Designing a nanobody against an IrrE N-terminal-like protein

A tyrosine on a helix, flanked by leucines and neighbouring a strand and a loop, marks this site on the IrrE N-terminal-like domain-containing protein from Gamaleyavirus. All structures and outcomes here are computed, and none rests on a binding measurement.

Target sequence: MKLNTSPYPVQLEVVHDWSTFSKKYKKAKGIEPEDGSKGITSLLPNGSVLIYAKDNDPITLVHELNHFCIYTFGLIGLPINDESSEAYCYYMDSLLNQVLKYEP

Starting nanobody: QVQLVESGGGLVQAGGSLRLSCAASGFTSDIYWMRWYRQAPGKEREWVAAILSTSDTTYYADSVKGRFTISRDNAKNTVYLQMNSLKPEDTAVYYCNVLEVGGSLRLRDYWGQGTQVTVSA

Predicted structure:
Amino acid sequence: MKLNTSPYPVQLEVVHDWSTFSKKYKKAKGIEPEDGSKGITSLLPNGSVLIYAKDNDPITLVHELNHFCIYTFGLIGLPINDESSEAYCYYMDSLLNQVLKYEP
Amino acid sequence: QVQLVESGGGLVQAGGSLRLSCAASGFTSDIYWMRWYRQAPGKEREWVAAILSTSDTTYYADSVKGRFTISRDNAKNTVYLQMNSLKPEDTAVYYCNVLEVGGSLRLRDYWGQGTQVTVSA
């Protein structure tokens, strides 16, 4: 599933089954991914990020999404500190809600 | 050993143009970002633009969108920053940066020495 990553420019897709992940990974990178992990976060050659979170397990999903958020802030020079912590937390909430389909 | 060498800085009148270059060597990673940062006197260093090593994917800070263009020449392993419609507030030391991306999106920075850009009114 492709996520809305606004306001930041990095494109993100999250997949929950290995078959879908391995096909997309192979199409983009030309090699098979290493099997055996519950979660994988990968930068693709086109600059998009592909996340595997087995069965959308909430713990795995949170772990991999944090890799993405830290990466995104680092790429565009956004600090992660006391002053930016709310921006980070709300961004993480936004991504997690899209996958888990949380409704307020 | 990673080396980054910037060039192309100088003095220019407002409304003018400059082109910065950064020659990069010594990387072992196949996926990395080449970036420009700048630091004006008395201010924190700020991100300006990024280009991916494996495609023409580019990102810009809002303050430079439409005026600056980042590009690269893969054969020369060189990144460029074309700066048009320059303003006095663009005056800064401009730094080349490489951001290596490892497993699980682990990041490692490498920095150039910087080149001065001065825009007079």

Numbering runs sequentially along each chain, without an antibody scheme. At the start, the binder's CDR3 lies against target L43, Y71 and L75, CDR1 hydrogen-bonds to the helix, and CDR2 meets the target loops bearing P9 and P45. Each trial mutates the best design so far.

1. What does L99R+L105F in CDR3 do? Predicted binding is weaker. Binder L99 rests on target L75, which arginine only grazes. F105 keeps target T41, L43 and Y71 but trades V49 for S42 and H67, while binder S104 loses its hydrogen bond to H67. Either mutation could be responsible, and neither is kept.

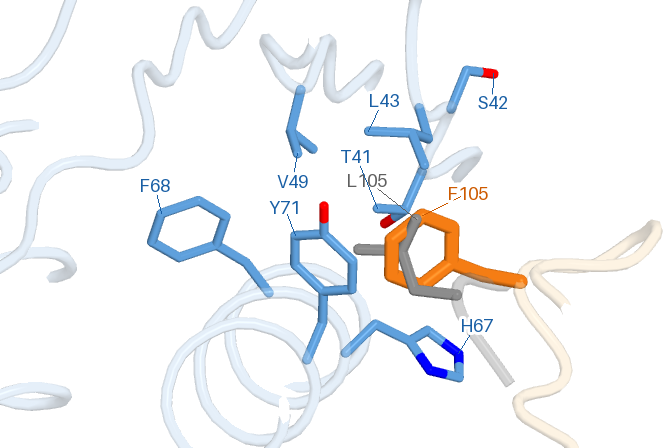
L105F near target T41, L43, H67 and Y71, with the old side chain gray, the new one orange and target residues blue. In every panel, a dashed line is a polar contact in that particular model; the text goes by what most predictions agree on, which may be fewer bonds.

2. How does I31E in CDR1 fare? The variant is predicted to bind more tightly. Isoleucine's contact with target L43 gives way to a salt bridge with target K29, and binder S55 gains a hydrogen bond to the target's P45 backbone. A polar residue may suit this spot near a lysine. E31 is carried forward.

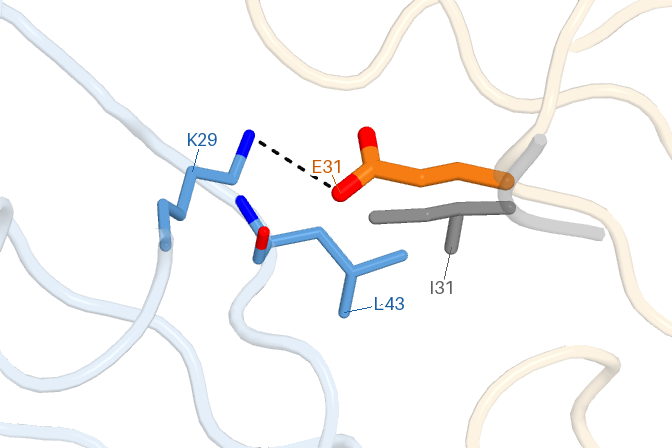
I31E beside target K29 and L43.

3. What follows from Y59W in CDR2? Predicted affinity is far lower. The tyrosine lies against target P9, V10 and L75, whereas tryptophan yields no reliable model of the complex. Its larger ring may not fit between loop and helix.

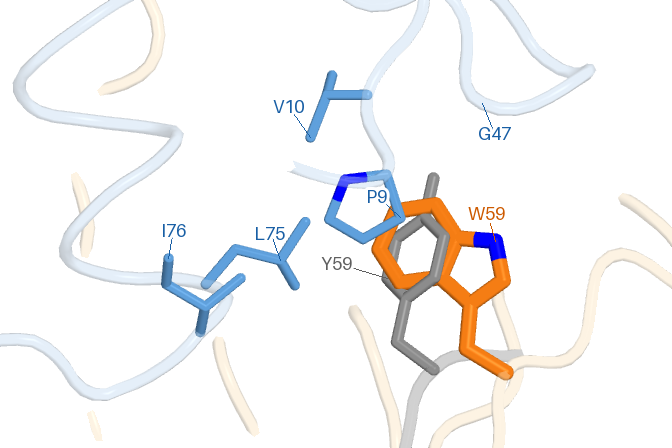
Y59W with target P9, V10 and L75.

4. What happens with L105Y in CDR3? This is expected to be a much weaker binder. Leucine nestles among target T41, L43, V49 and Y71, and the variant cannot be placed with confidence. A bulky ring with a hydroxyl probably suits this largely nonpolar pocket poorly.

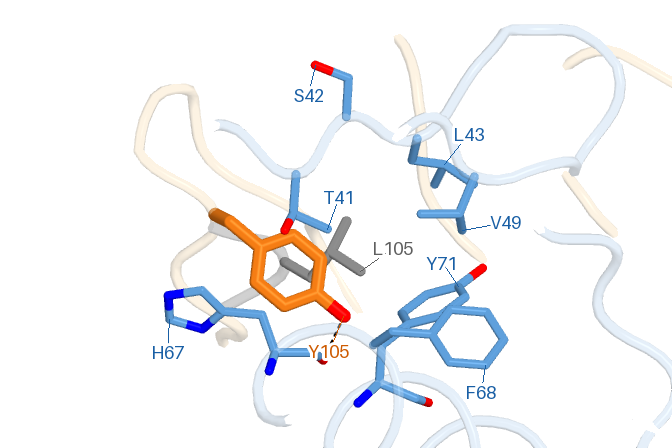
L105Y among target T41, L43, V49 and Y71.

5. Does T57N in CDR2 change anything? Predicted binding is much weaker. Both residues hydrogen-bond to the backbone of target N46. Elsewhere, binder S55 loses its bond to target P45 and binder L107 leaves target G74, but other contacts form, including a bond from binder Y59 to target P9. These exchanges do not explain so large a drop.

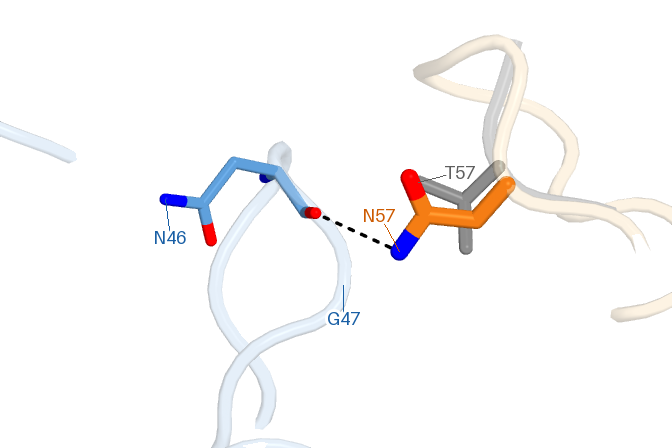
T57N next to target N46 and G47.

6. What is the effect of L52Y in CDR2? The design is predicted to bind far more weakly. Leucine only brushes the target from L43 to G47, while tyrosine presses against most of that stretch. However, binder T54 loses its packing against target P45, and binder S55 its hydrogen bond there. The ring may displace its neighbours.

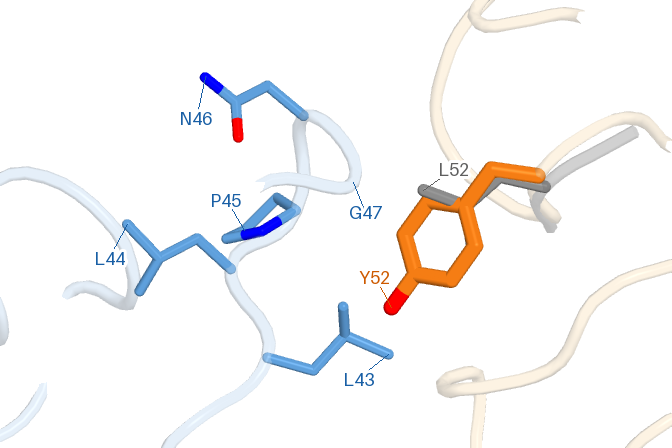
L52Y along target L43 to G47.

7. How about E31V+L52T, spanning CDR1 and CDR2? Predicted affinity is much lower. No dependable binding arrangement emerges. Valine cannot make the salt bridge to target K29, and threonine puts a shorter, more polar group by the target's P45 loop, but their effects cannot be separated.

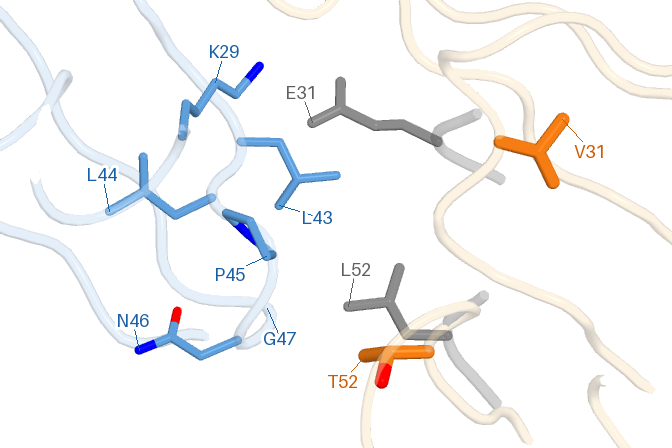
E31V+L52T with target K29 and L43 to G47.

8. What comes of L105V? The variant is expected to be a far weaker binder. Its position on the target is uncertain. Valine remains hydrophobic, but it is shorter and branches earlier, so it may fail to fill leucine's place among target T41, L43, V49 and Y71.

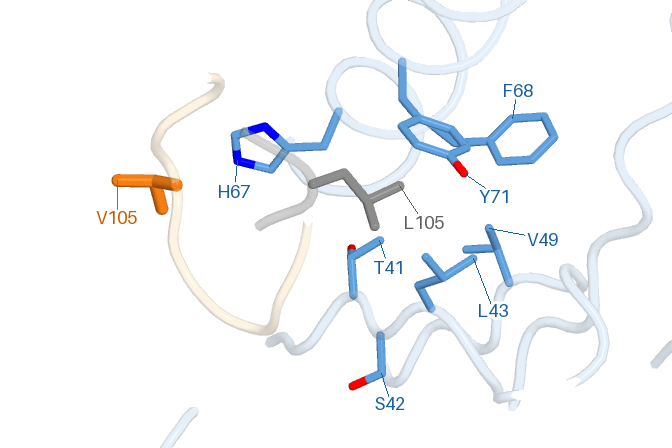
L105V laid onto the earlier design's pose, near target T41, L43, V49 and Y71.

9. How does L107K in CDR3 compare? Predicted binding is far weaker. Leucine covers target Y71 and G74, and the lysine variant has no trustworthy docked structure. Holding a charge against this uncharged face of the helix is plausibly costly.

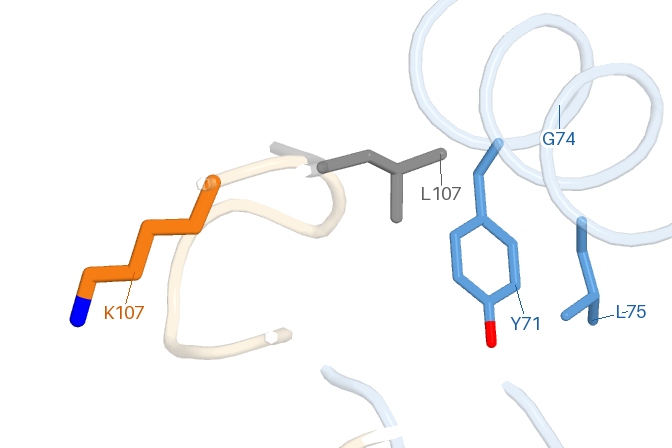
L107K superimposed on the earlier design's pose, beside target Y71, G74 and L75.

10. What does T57R+V101K bring? It is predicted to bind much more weakly. Binder T57 bonds to the target's N46 backbone, and V101 in CDR3 touches target L43 and Y71. With both replaced by long, positive side chains, the complex cannot be modelled reliably. Either could be at fault.

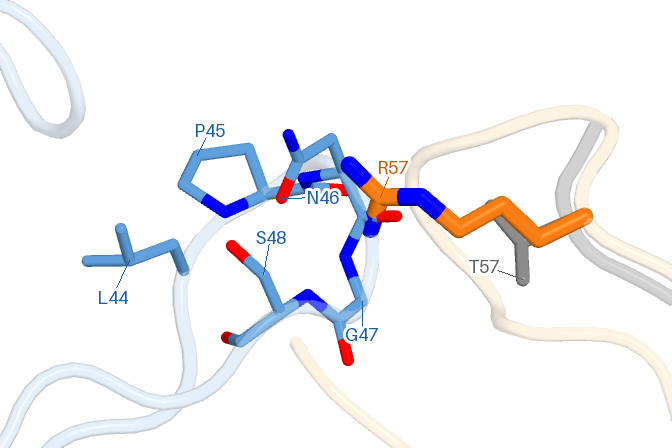
T57R overlaid on the earlier design's pose, by target P45, N46 and G47.

11. Where does Y59P lead? Predicted affinity is lower. Proline keeps the contact with target P9 but gives up target V10 and L75. New contacts, from binder Y37 to target G77 and binder S55 to target N46, apparently do not replace tyrosine's reach from loop to helix.

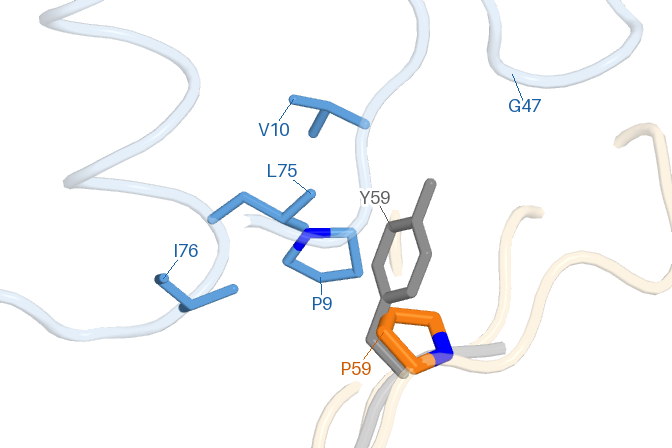
Y59P near target P9, V10 and L75.

12. What results from R35G in CDR1? This is expected to be a much weaker binder. Arginine hydrogen-bonds to the backbone of target G74 and L75, while glycine makes no lasting contact. Carbonyls at a helix end are good partners for arginine, and losing them probably outweighs the contacts gained by binder Y37 and Y59.

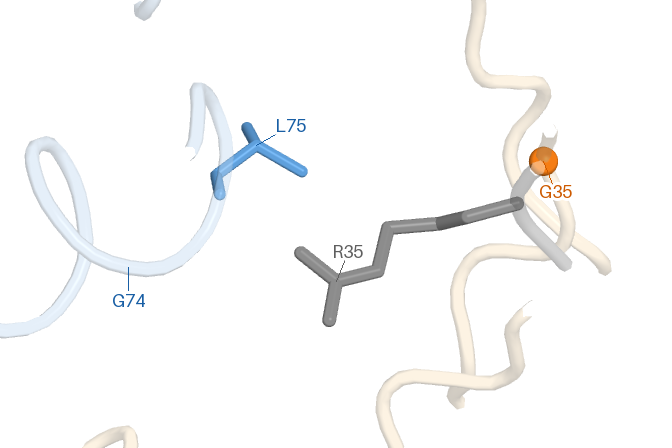
R35G opposite target G74 and L75.

13. How does E31I+L107Y perform? Predicted binding is weaker. Binder I31 exchanges the salt bridge with target K29 for contact with L43, while binder Y107 keeps target Y71 and G74 and adds I70. Reversing trial 2 may account for the loss, leaving tyrosine's own effect unknown. The best design so far still carries only I31E.

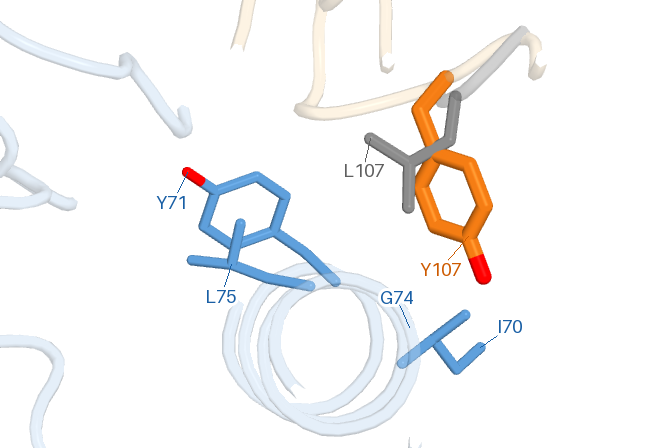
L107Y against target I70, Y71 and G74.

14. What about L105G? Predicted affinity is far lower. Glycine has no side chain to put among target T41, L43, V49 and Y71, and no convincing complex is found. An empty pocket and a more flexible CDR3 could both contribute.

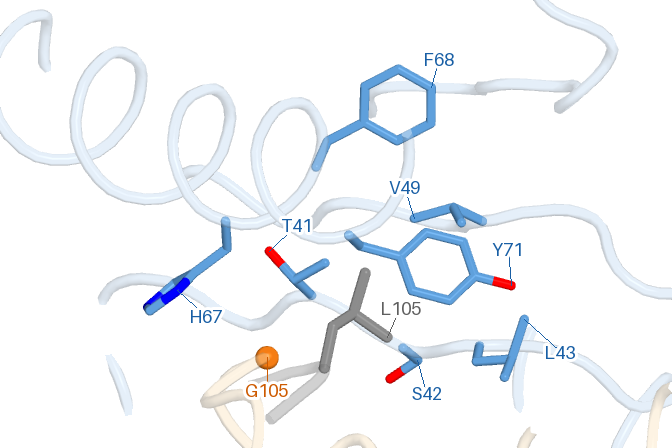
L105G with target T41, L43, V49 and Y71.

15. What difference does L107M make? The variant is expected to be a stronger binder. Methionine retains leucine's contacts with target Y71 and G74 and also reaches I70. Flexible like lysine but uncharged, it may settle more fully along the helix. M107 is kept alongside E31.

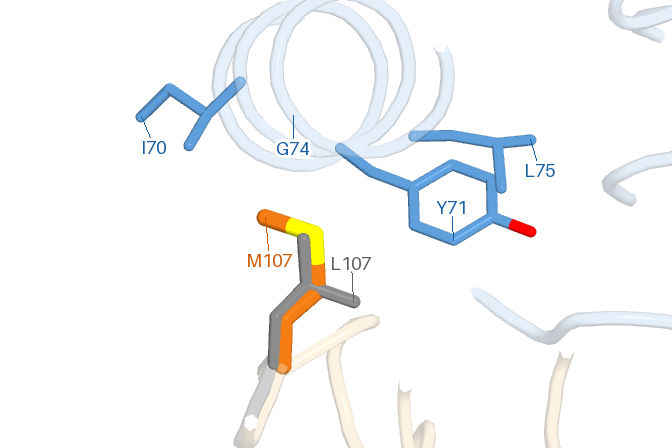
L107M beside target I70, Y71 and G74.

16. How does E31S+D109N turn out? Predicted affinity is higher, and both mutations are kept. Binder S31 gives up the salt bridge to target K29 and only skims L43. Position 109 in CDR3 has no steady target contact before or after, while binder framework residue W47 gains one with target G77. The contacts do not clearly explain the gain, and neither mutation can be credited alone.

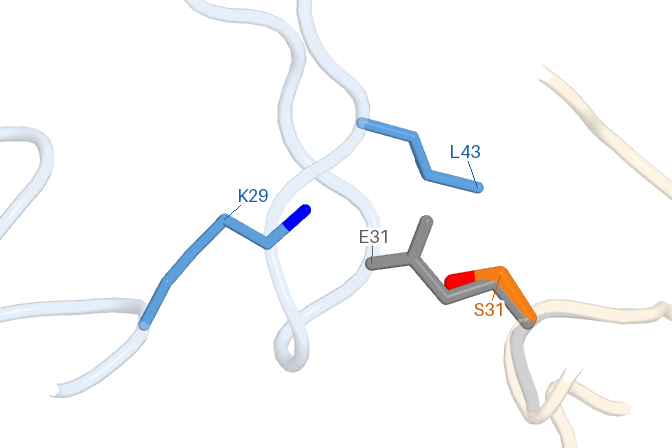
E31S near target K29 and L43.

The best design overall carries I31S+L107M+D109N relative to the start. It is predicted to bind far more tightly than the starting nanobody, with a confidently modelled interface.

Final sequence: QVQLVESGGGLVQAGGSLRLSCAASGFTSDSYWMRWYRQAPGKEREWVAAILSTSDTTYYADSVKGRFTISRDNAKNTVYLQMNSLKPEDTAVYYCNVLEVGGSLRMRNYWGQGTQVTVSA

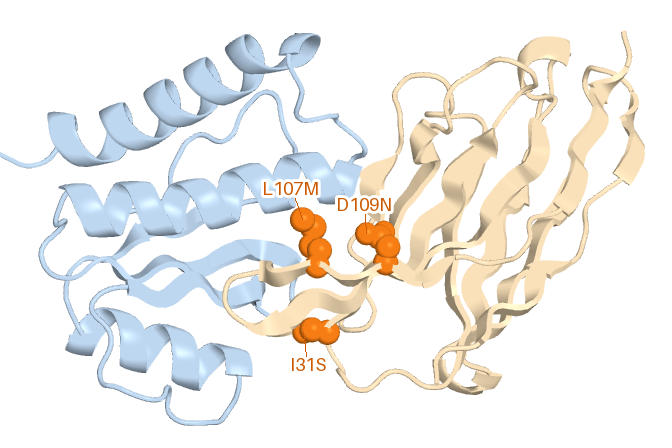
The whole final complex, with the target pale blue, the binder pale orange and side chains that differ from the start as orange spheres.

The predictions favor a hydrophobic CDR3 fitted around target Y71 and L43. Binder position 105 does best with leucine, since tyrosine, valine and glycine each cost heavily. At 107, methionine is preferred to leucine, and lysine is best avoided. Binder L99 and V101 complete this patch, and positive charges there fare poorly, though they are tested only in pairs of mutations.

Around that core, the predictions favor binder R35 bonding to the helix end, Y59 spanning target P9, V10 and L75, threonine at binder position 57, and leucine over tyrosine at 52. Binder W33, W47, T54 and S104 also make contacts but are untested. Position 31 appears to prefer a polar side chain, either glutamate or, together with N109, serine. Extra bulk at 52, 59 or 105 is best avoided, as each enlargement lowers predicted affinity.